A binder for this site on an anti-sigma factor antagonist faced a mixed chemical problem. The largely helical surface placed leucine, isoleucine and valine side chains beside small hydroxyl groups and positively charged arginine and lysine. Covering nonpolar groups releases water, but covering polar ones is costly unless they receive new partners.

Target sequence: MTAATTRRERDADRPGSATAATGDRTMEIVIEPQNDGTAVVSLDGRLDFVTAGAVRQRIVETIKDGHEKLVVDLVSVPFIDSSGLGALIGGLKAARSAGGDLRIARVPEQTKVVLALTTLDRVFTAYPSVDDAMTGYAS

Starting binder, a 91-residue minibinder: PTQREAAERVAEVLKKYGLNLNVDDIDVESEIPEYFFEDIFDFIPENTTDIEALKAASSVLLDFAMGLPDEELTKFLKIPMKAIRTVLANQ

Predicted complex (target, then binder):
Amino acid sequence: MTAATTRRERDADRPGSATAATGDRTMEIVIEPQNDGTAVVSLDGRLDFVTAGAVRQRIVETIKDGHEKLVVDLVSVPFIDSSGLGALIGGLKAARSAGGDLRIARVPEQTKVVLALTTLDRVFTAYPSVDDAMTGYAS
Amino acid sequence: PTQREAAERVAEVLKKYGLNLNVDDIDVESEIPEYFFEDIFDFIPENTTDIEALKAASSVLLDFAMGLPDEELTKFLKIPMKAIRTVLANQ
């Protein structure tokens, strides 16, 4: 366990919560580690050139902390570009190298279209809910 | 796989859509993978308006691109997204 508490009541300056932004744009990244090497990565904001680097860094750090089985919740991500897709793929590759995986959940309709057109829907397993994505990891 | 092998697989897949990609027209020896991808993705919109042909080529090339460093993979993703827009605009 990387922290004394596992709830979202932590201070803003503690691990598990971050804002990735410059200027007027923000991305809130909340990491919720679970038992057995899993974590939920909740993103709120645009996943684009400005924010992709921070998202990727947090995913890699989460894997290095022993949580190689990831669910990325995209419900609050209204826009994603090639940099954002690259961050998710980089996270997927890092998770698989560590013996885990990266699943996506609650994918907005616009993002599903982008995944289908780029054929990345072959690469990512998308789930209608975070709970559904977590069930596949449970044992 | 090699860039030549990937180009040959794309050429084979594109035959299903009535397209004849000549692998000899592709820079399969490029030291810059972006140039290799561009050769293929320039061909498709010039020869079809069928988005499924573009997706089929993208799927083959994605398998190759997944083996590249992450920076190169990000560059790859921009290319099919641009080609998709071109095909849709010509419809």

All structures and binding effects were predicted by computation, and none was measured experimentally. Each candidate carried swaps in the binder and was compared with the running best, initially the starting design.

## Candidate 1

D63->A was computed to be unfavorable. In the binder's third helix, D63 had formed a salt bridge with target R122. Alanine could offer no such charge pairing, a likely cause, although the candidate's placement on the target was uncertain.

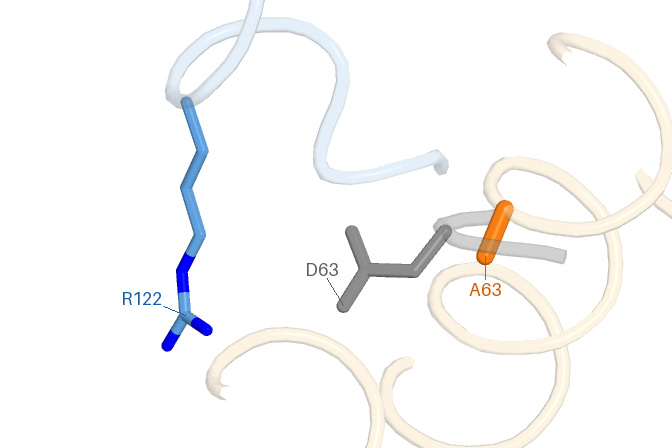
D63->A beside target R122, with the old side chain gray, the new one orange and target residues blue. Dashes in these pictures mark polar contacts in a single prediction; the text goes by what most predictions agree on, which may be fewer bonds.

## Candidate 2

For L77->Q, the computed effect was strongly unfavorable. The leucine, in the fourth helix, had rested against target S82, L85 and I89. No reliable binding arrangement emerged, but a polar amide plausibly suited this mostly nonpolar patch poorly.

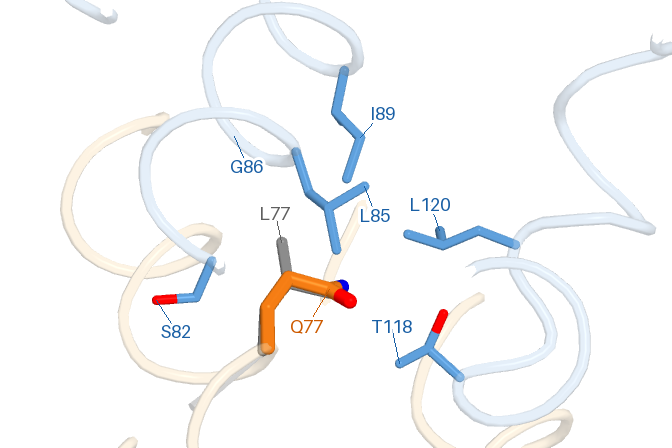
L77->Q with target S82, L85, I89 and L120.

## Candidate 3

Together, S59->R and T74->H were computed to be unfavorable. S59, in the third helix, had touched target T119 and hydrogen-bonded to R122, while T74, in the fourth, had met target S83. The new contacts could not be established. Arginine may have crowded or repelled R122, but neither swap was isolated.

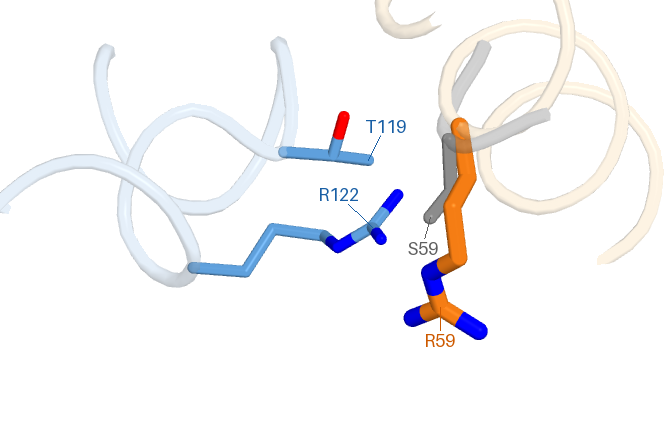
S59->R near target T119 and R122.

## Candidate 4

The pairing of K55->Y and L68->V gave a strongly unfavorable prediction. K55, in the third helix, had leaned on target T119, and the loop residue L68 had made a backbone hydrogen bond to target K93. Valine retains the same backbone groups, and without a dependable model of the complex the cause remained open.

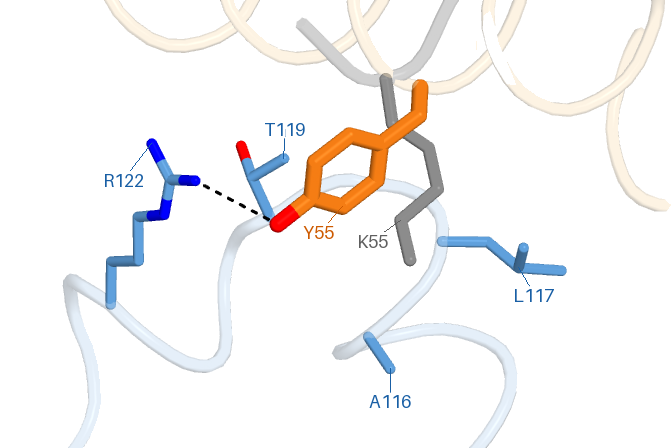
K55->Y with target A116, L117, T119 and R122.

## Candidate 5

V13->A with L73->I was computed to be favorable, and this candidate became the running best. Position 13, in the first helix, had no persistent target contact before or after. Position 73, in the fourth, lay against target I89 with either side chain. Isoleucine preserved the nonpolar pairing with different branching, but the contacts did not explain the gain or assign it to one swap.

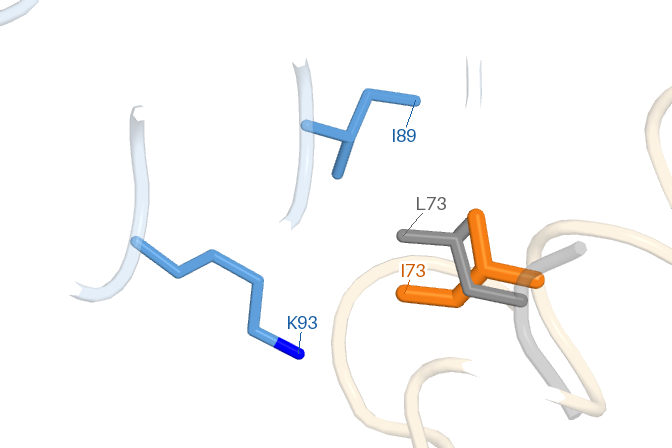
L73->I beside target I89 and K93.

## Candidate 6

T74->S was computed to be essentially neutral and was not retained. In the running best, T74 only grazed target S82, S83 and G86, and serine still brushed S82 and S83. The threonine methyl group apparently contributed little at this edge of the interface.

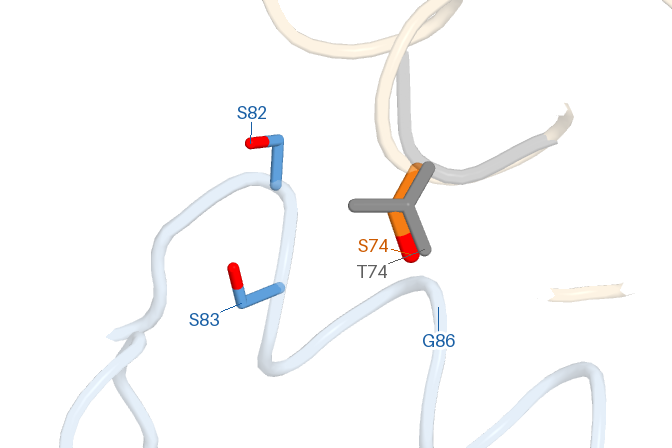
T74->S near target S82, S83 and G86.

## Candidate 7

Combining S59->M with D63->E was computed to be highly unfavorable. Methionine touched target R122 but lost the serine's hydrogen bonds to it and the contact with T119. Glutamate kept the negative charge yet formed no lasting contact, and binder K55 separated from target L117. The polar network around R122 therefore seemed to depend on geometry as well as charge, although the swaps were not tested separately.

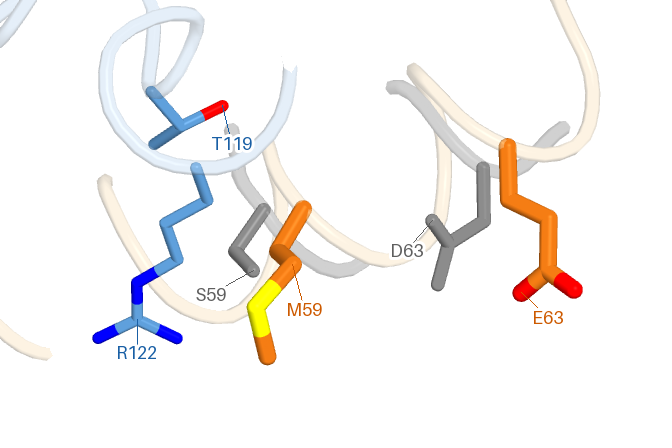
S59->M and D63->E with target T119 and R122.

## Candidate 8

A strongly unfavorable result was computed for D70->A with L77->W. D70, in the fourth helix, had formed salt bridges to target R56 and K93, and L77 had by then settled against target L85 and L120. The candidate could not be placed reliably. Lost charge pairing, crowding by the large indole ring, or both could have been responsible.

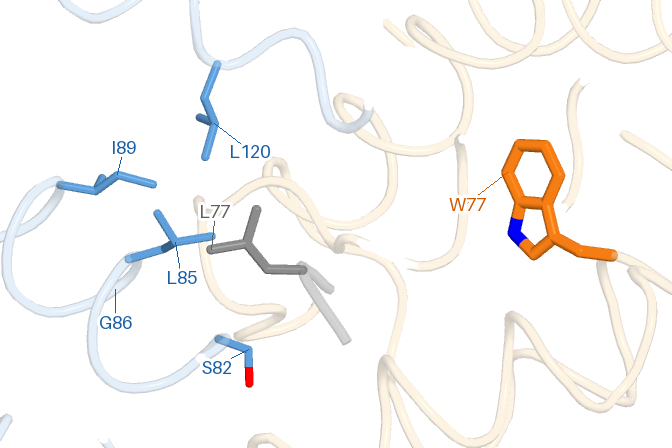
L77->W, with the variant overlaid on the earlier design's pose, among target S82, L85, I89 and L120.

## Candidate 9

S58->N together with T74->H was computed to be unfavorable. S58, in the third helix, had only skimmed target L117, T118 and T119. Asparagine contacted T118 and hydrogen-bonded to its backbone and to T119, while histidine remained marginal near target S82 and S83. These contacts did not account for the decline, and the added hydrogen bonds brought no net predicted benefit.

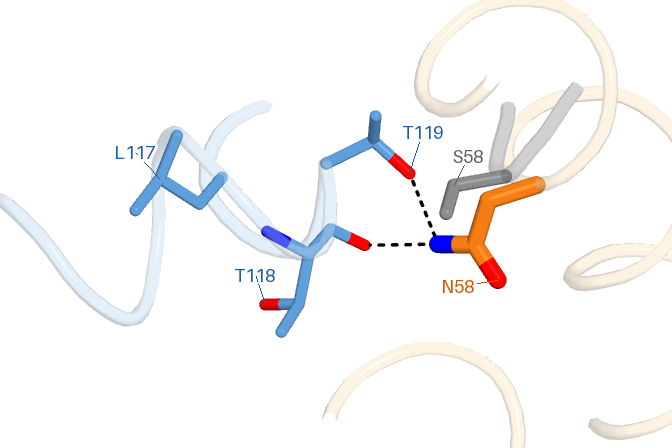
S58->N near target L117, T118 and T119.

## Candidate 10

P45->V with S58->T was computed to be strongly favorable, and both swaps entered the running best. Position 45, in the second helix, stayed without a regular target partner. Threonine turned the serine's glancing approach into firm contact with target T118, which binder M81 also reached. The added methyl group may have improved the fit, but an indirect effect of replacing the proline could not be excluded.

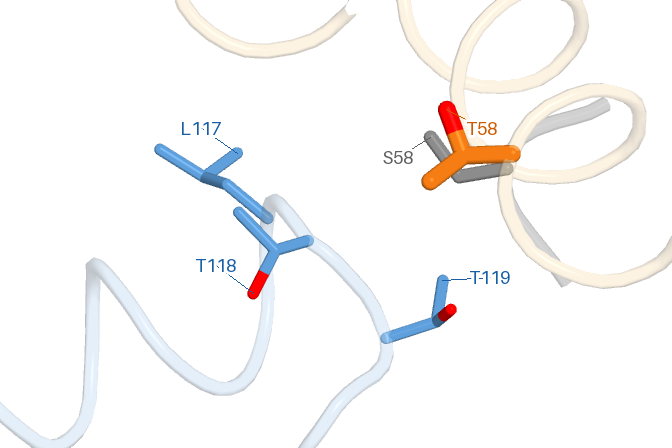
S58->T near target L117, T118 and T119.

## Candidate 11

The computed effect of L62->E was markedly unfavorable. L62, in the third helix, had lain against target L120. Glutamate kept that contact and added a hydrogen bond to target T119 and a salt bridge to R122. However, binder M66 lost its side-chain contact with target K93, and binder L77 parted from L120. The cost of burying a carboxylate beside leucine probably outweighed the new polar bonds.

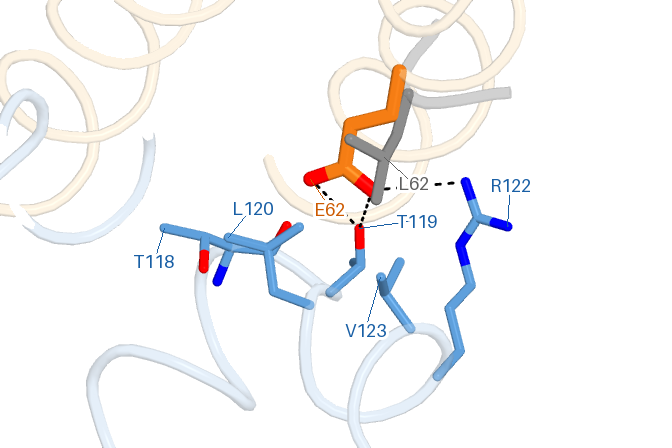
L62->E with target T119, L120, R122 and V123.

## Candidate 12

M66->L left predicted binding about unchanged, so methionine stayed. In the third helix, M66 had rested on target I89 and K93. Leucine kept only the backbone hydrogen bond to K93, and binder L77 lost contact with target L120. Those nonpolar contacts appeared dispensable in this setting.

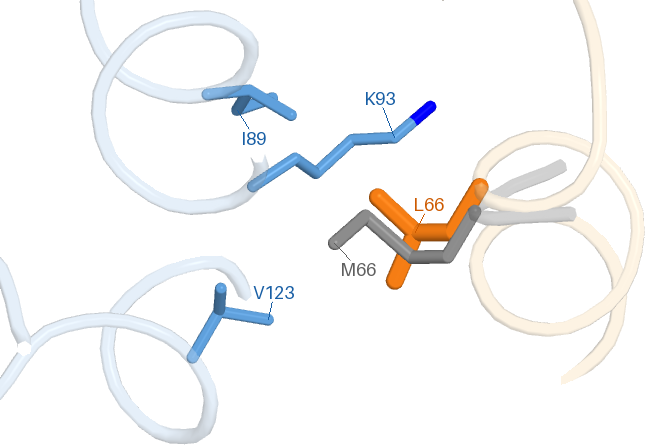
M66->L with target I89, K93 and V123.

## Candidate 13

K55->N combined with T58->Y was computed to be highly unfavorable. K55 had contacted target L117 and T119, and T58 had contacted target T118. The resulting orientation was too uncertain to interpret. Asparagine may have lacked the lysine's reach, or tyrosine may have been too bulky for the threonine's space.

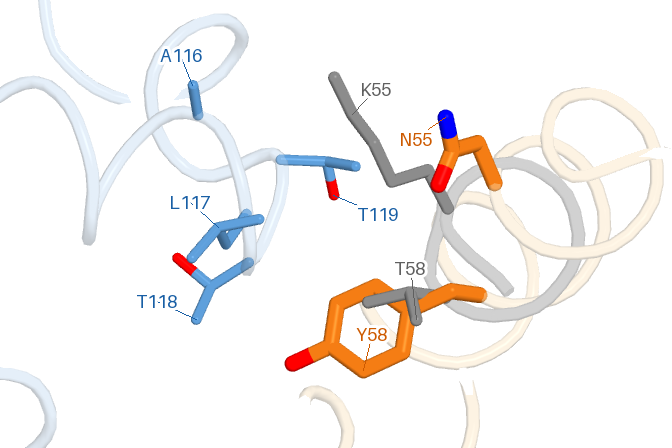
T58->Y and K55->N with target A116, L117, T118 and T119.

## Candidate 14

Restoring two starting residues through T58->S and I73->L proved strongly unfavorable in the computation. Serine made only glancing contact with target T118 and T119. Leucine still met target I89 but missed K93, which isoleucine had reached in the running best. Because A13 and V45 remained in the binder, the result implied that at least one of the two β-branched interface residues mattered.

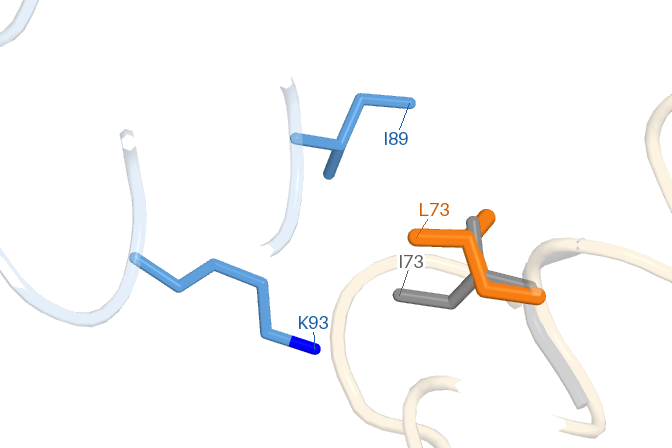
I73->L beside target I89 and K93.

## Candidate 15

I73->E was computed to be very unfavorable. Where isoleucine had lain against target I89 and K93, glutamate formed salt bridges with target R56 and K93 and still touched I89. A charge against that nonpolar side chain was probably costly, and it may have competed with binder D70 for the same basic partners.

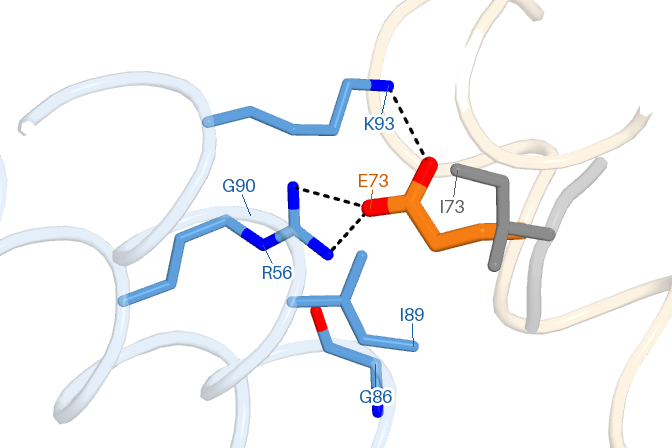
I73->E among target R56, I89 and K93.

## Candidate 16

For I73->Q with L77->M, the prediction was unfavorable. Glutamine preserved the contacts with target I89 and K93. Methionine lost target L85 but kept L120 and reached S82, I89 and T118. Binder M81 shifted from target T118 to L85, and binder I84 gained T118. The added polarity at 73 or flexibility at 77 may have offset this broader contact.

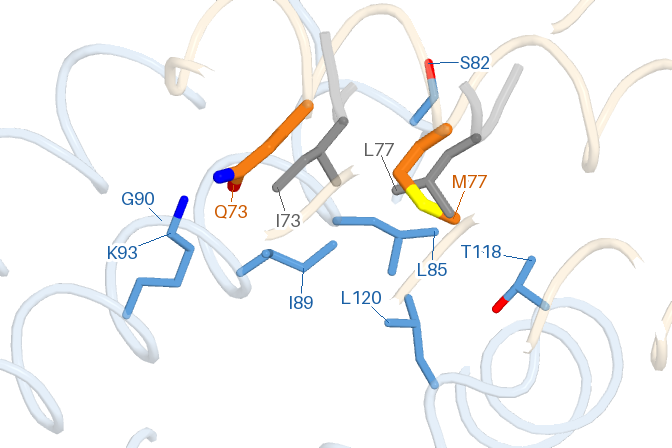
L77->M and I73->Q with target L85, I89, K93, T118 and L120.

## Candidate 17

K55->D carried a large computed penalty. Aspartate gave up the lysine's contacts with target L117 and T119 and formed a salt bridge with R122. Binder D63 lost its own bridge to that arginine, and binder S59 lost its backbone hydrogen bond to it. Binder T58 gained target T119 and binder L77 gained T118, evidently without compensating. The new acid seemed to draw R122 away from its established partners.

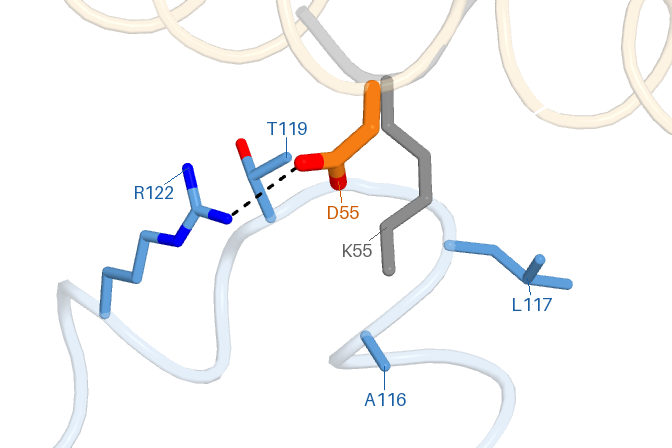
K55->D with target L117, T119 and R122.

## Candidate 18

D70->N with L77->V was computed to be unfavorable. Asparagine still touched target R56, but the salt bridges to R56 and K93 disappeared. The shorter valine met target S82 and L85 and no longer reached L120. Either the missing charge or the reduced nonpolar coverage could have explained the decline.

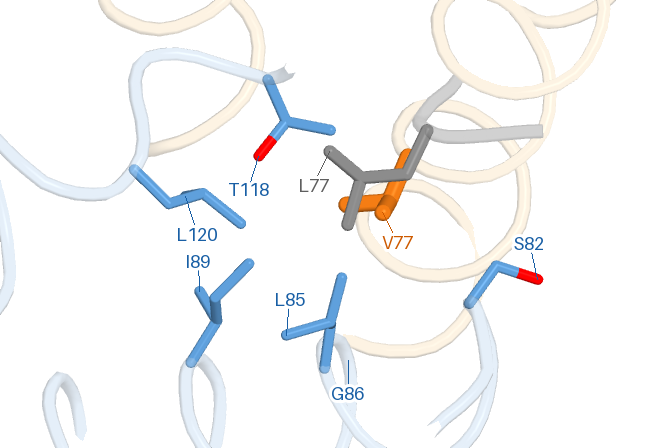
L77->V with target S82, L85, I89 and L120.

## Candidate 19

P80->Q was computed to be favorable and joined the running best. The proline, in the fourth helix, had made no sustained target contact. Glutamine lay against target T118 and hydrogen-bonded to its backbone. Binder I51 gained target L117 and binder I84 gained T118, while binder T58, S59 and L77 lost their contacts with target T118, T119 and L120, respectively. The benefit plausibly came from the new hydrogen bond, from relieving a proline's strain on the helix, or both.

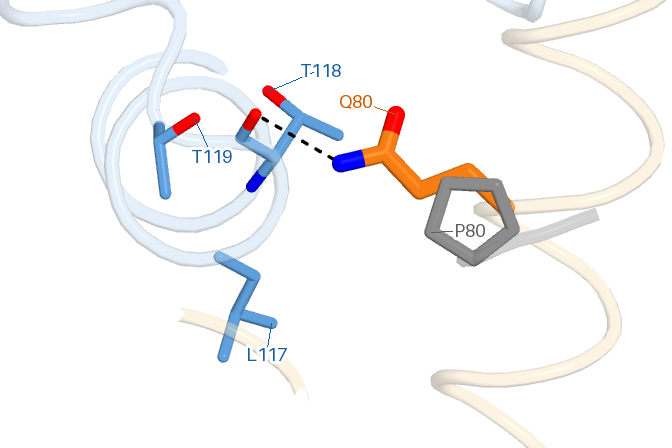
P80->Q near target L117, T118 and T119.

## Design implications

Candidate 19 was the best design overall, carrying V13->A, P45->V, S58->T, L73->I and P80->Q. Its interface was modelled with confidence, and its predicted binding was far more favorable than that of the starting design.

Final binder sequence: PTQREAAERVAEALKKYGLNLNVDDIDVESEIPEYFFEDIFDFIVENTTDIEALKAATSVLLDFAMGLPDEEITKFLKIQMKAIRTVLANQ

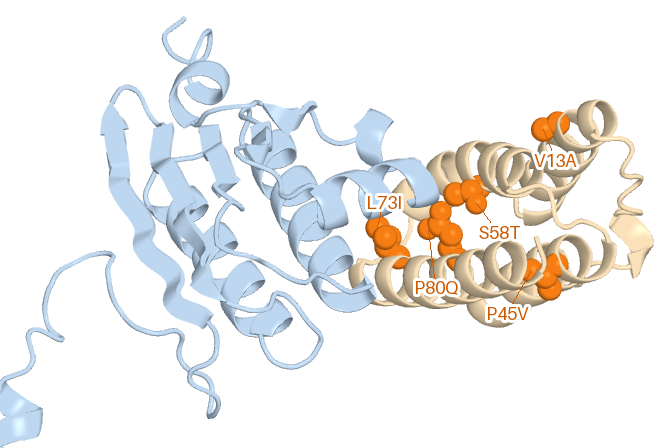
The final complex, with the target pale blue, the binder pale orange and side chains that differ from the start as orange spheres.

The predictions favored a nonpolar center on the binder's third and fourth helices: L62 against target L120 and V123, I73 against target I89 and K93, and L77 against target S82 and L85. Binder I51 and I84 extended the coverage to target L117, and binder M81 met target D81 and S82. Leucine was tolerated at binder position 66, as was serine at 74.

Around this center, the favored polar groups were specifically placed. Target R122 paired with a short acid, binder D63, and a small hydrogen-bonding residue, binder S59. Target R56 and K93 paired with binder D70, and K93 also bonded to the backbone of binder M66 and L68. Near target T118 and T119, the preferred design had a long lysine at 55, a compact threonine at 58 and a glutamine at 80. Support for D70, S59 and T58 came only from paired swaps.

The predictions argued against removing the acid at binder position 63, putting an amide at 77, or adding acids at 55, 62 or 73. Bulky residues at 58, 59 and 77 also appeared only in unfavorable candidates. New salt bridges were not favored when they replaced nonpolar side chains or displaced an existing polar network.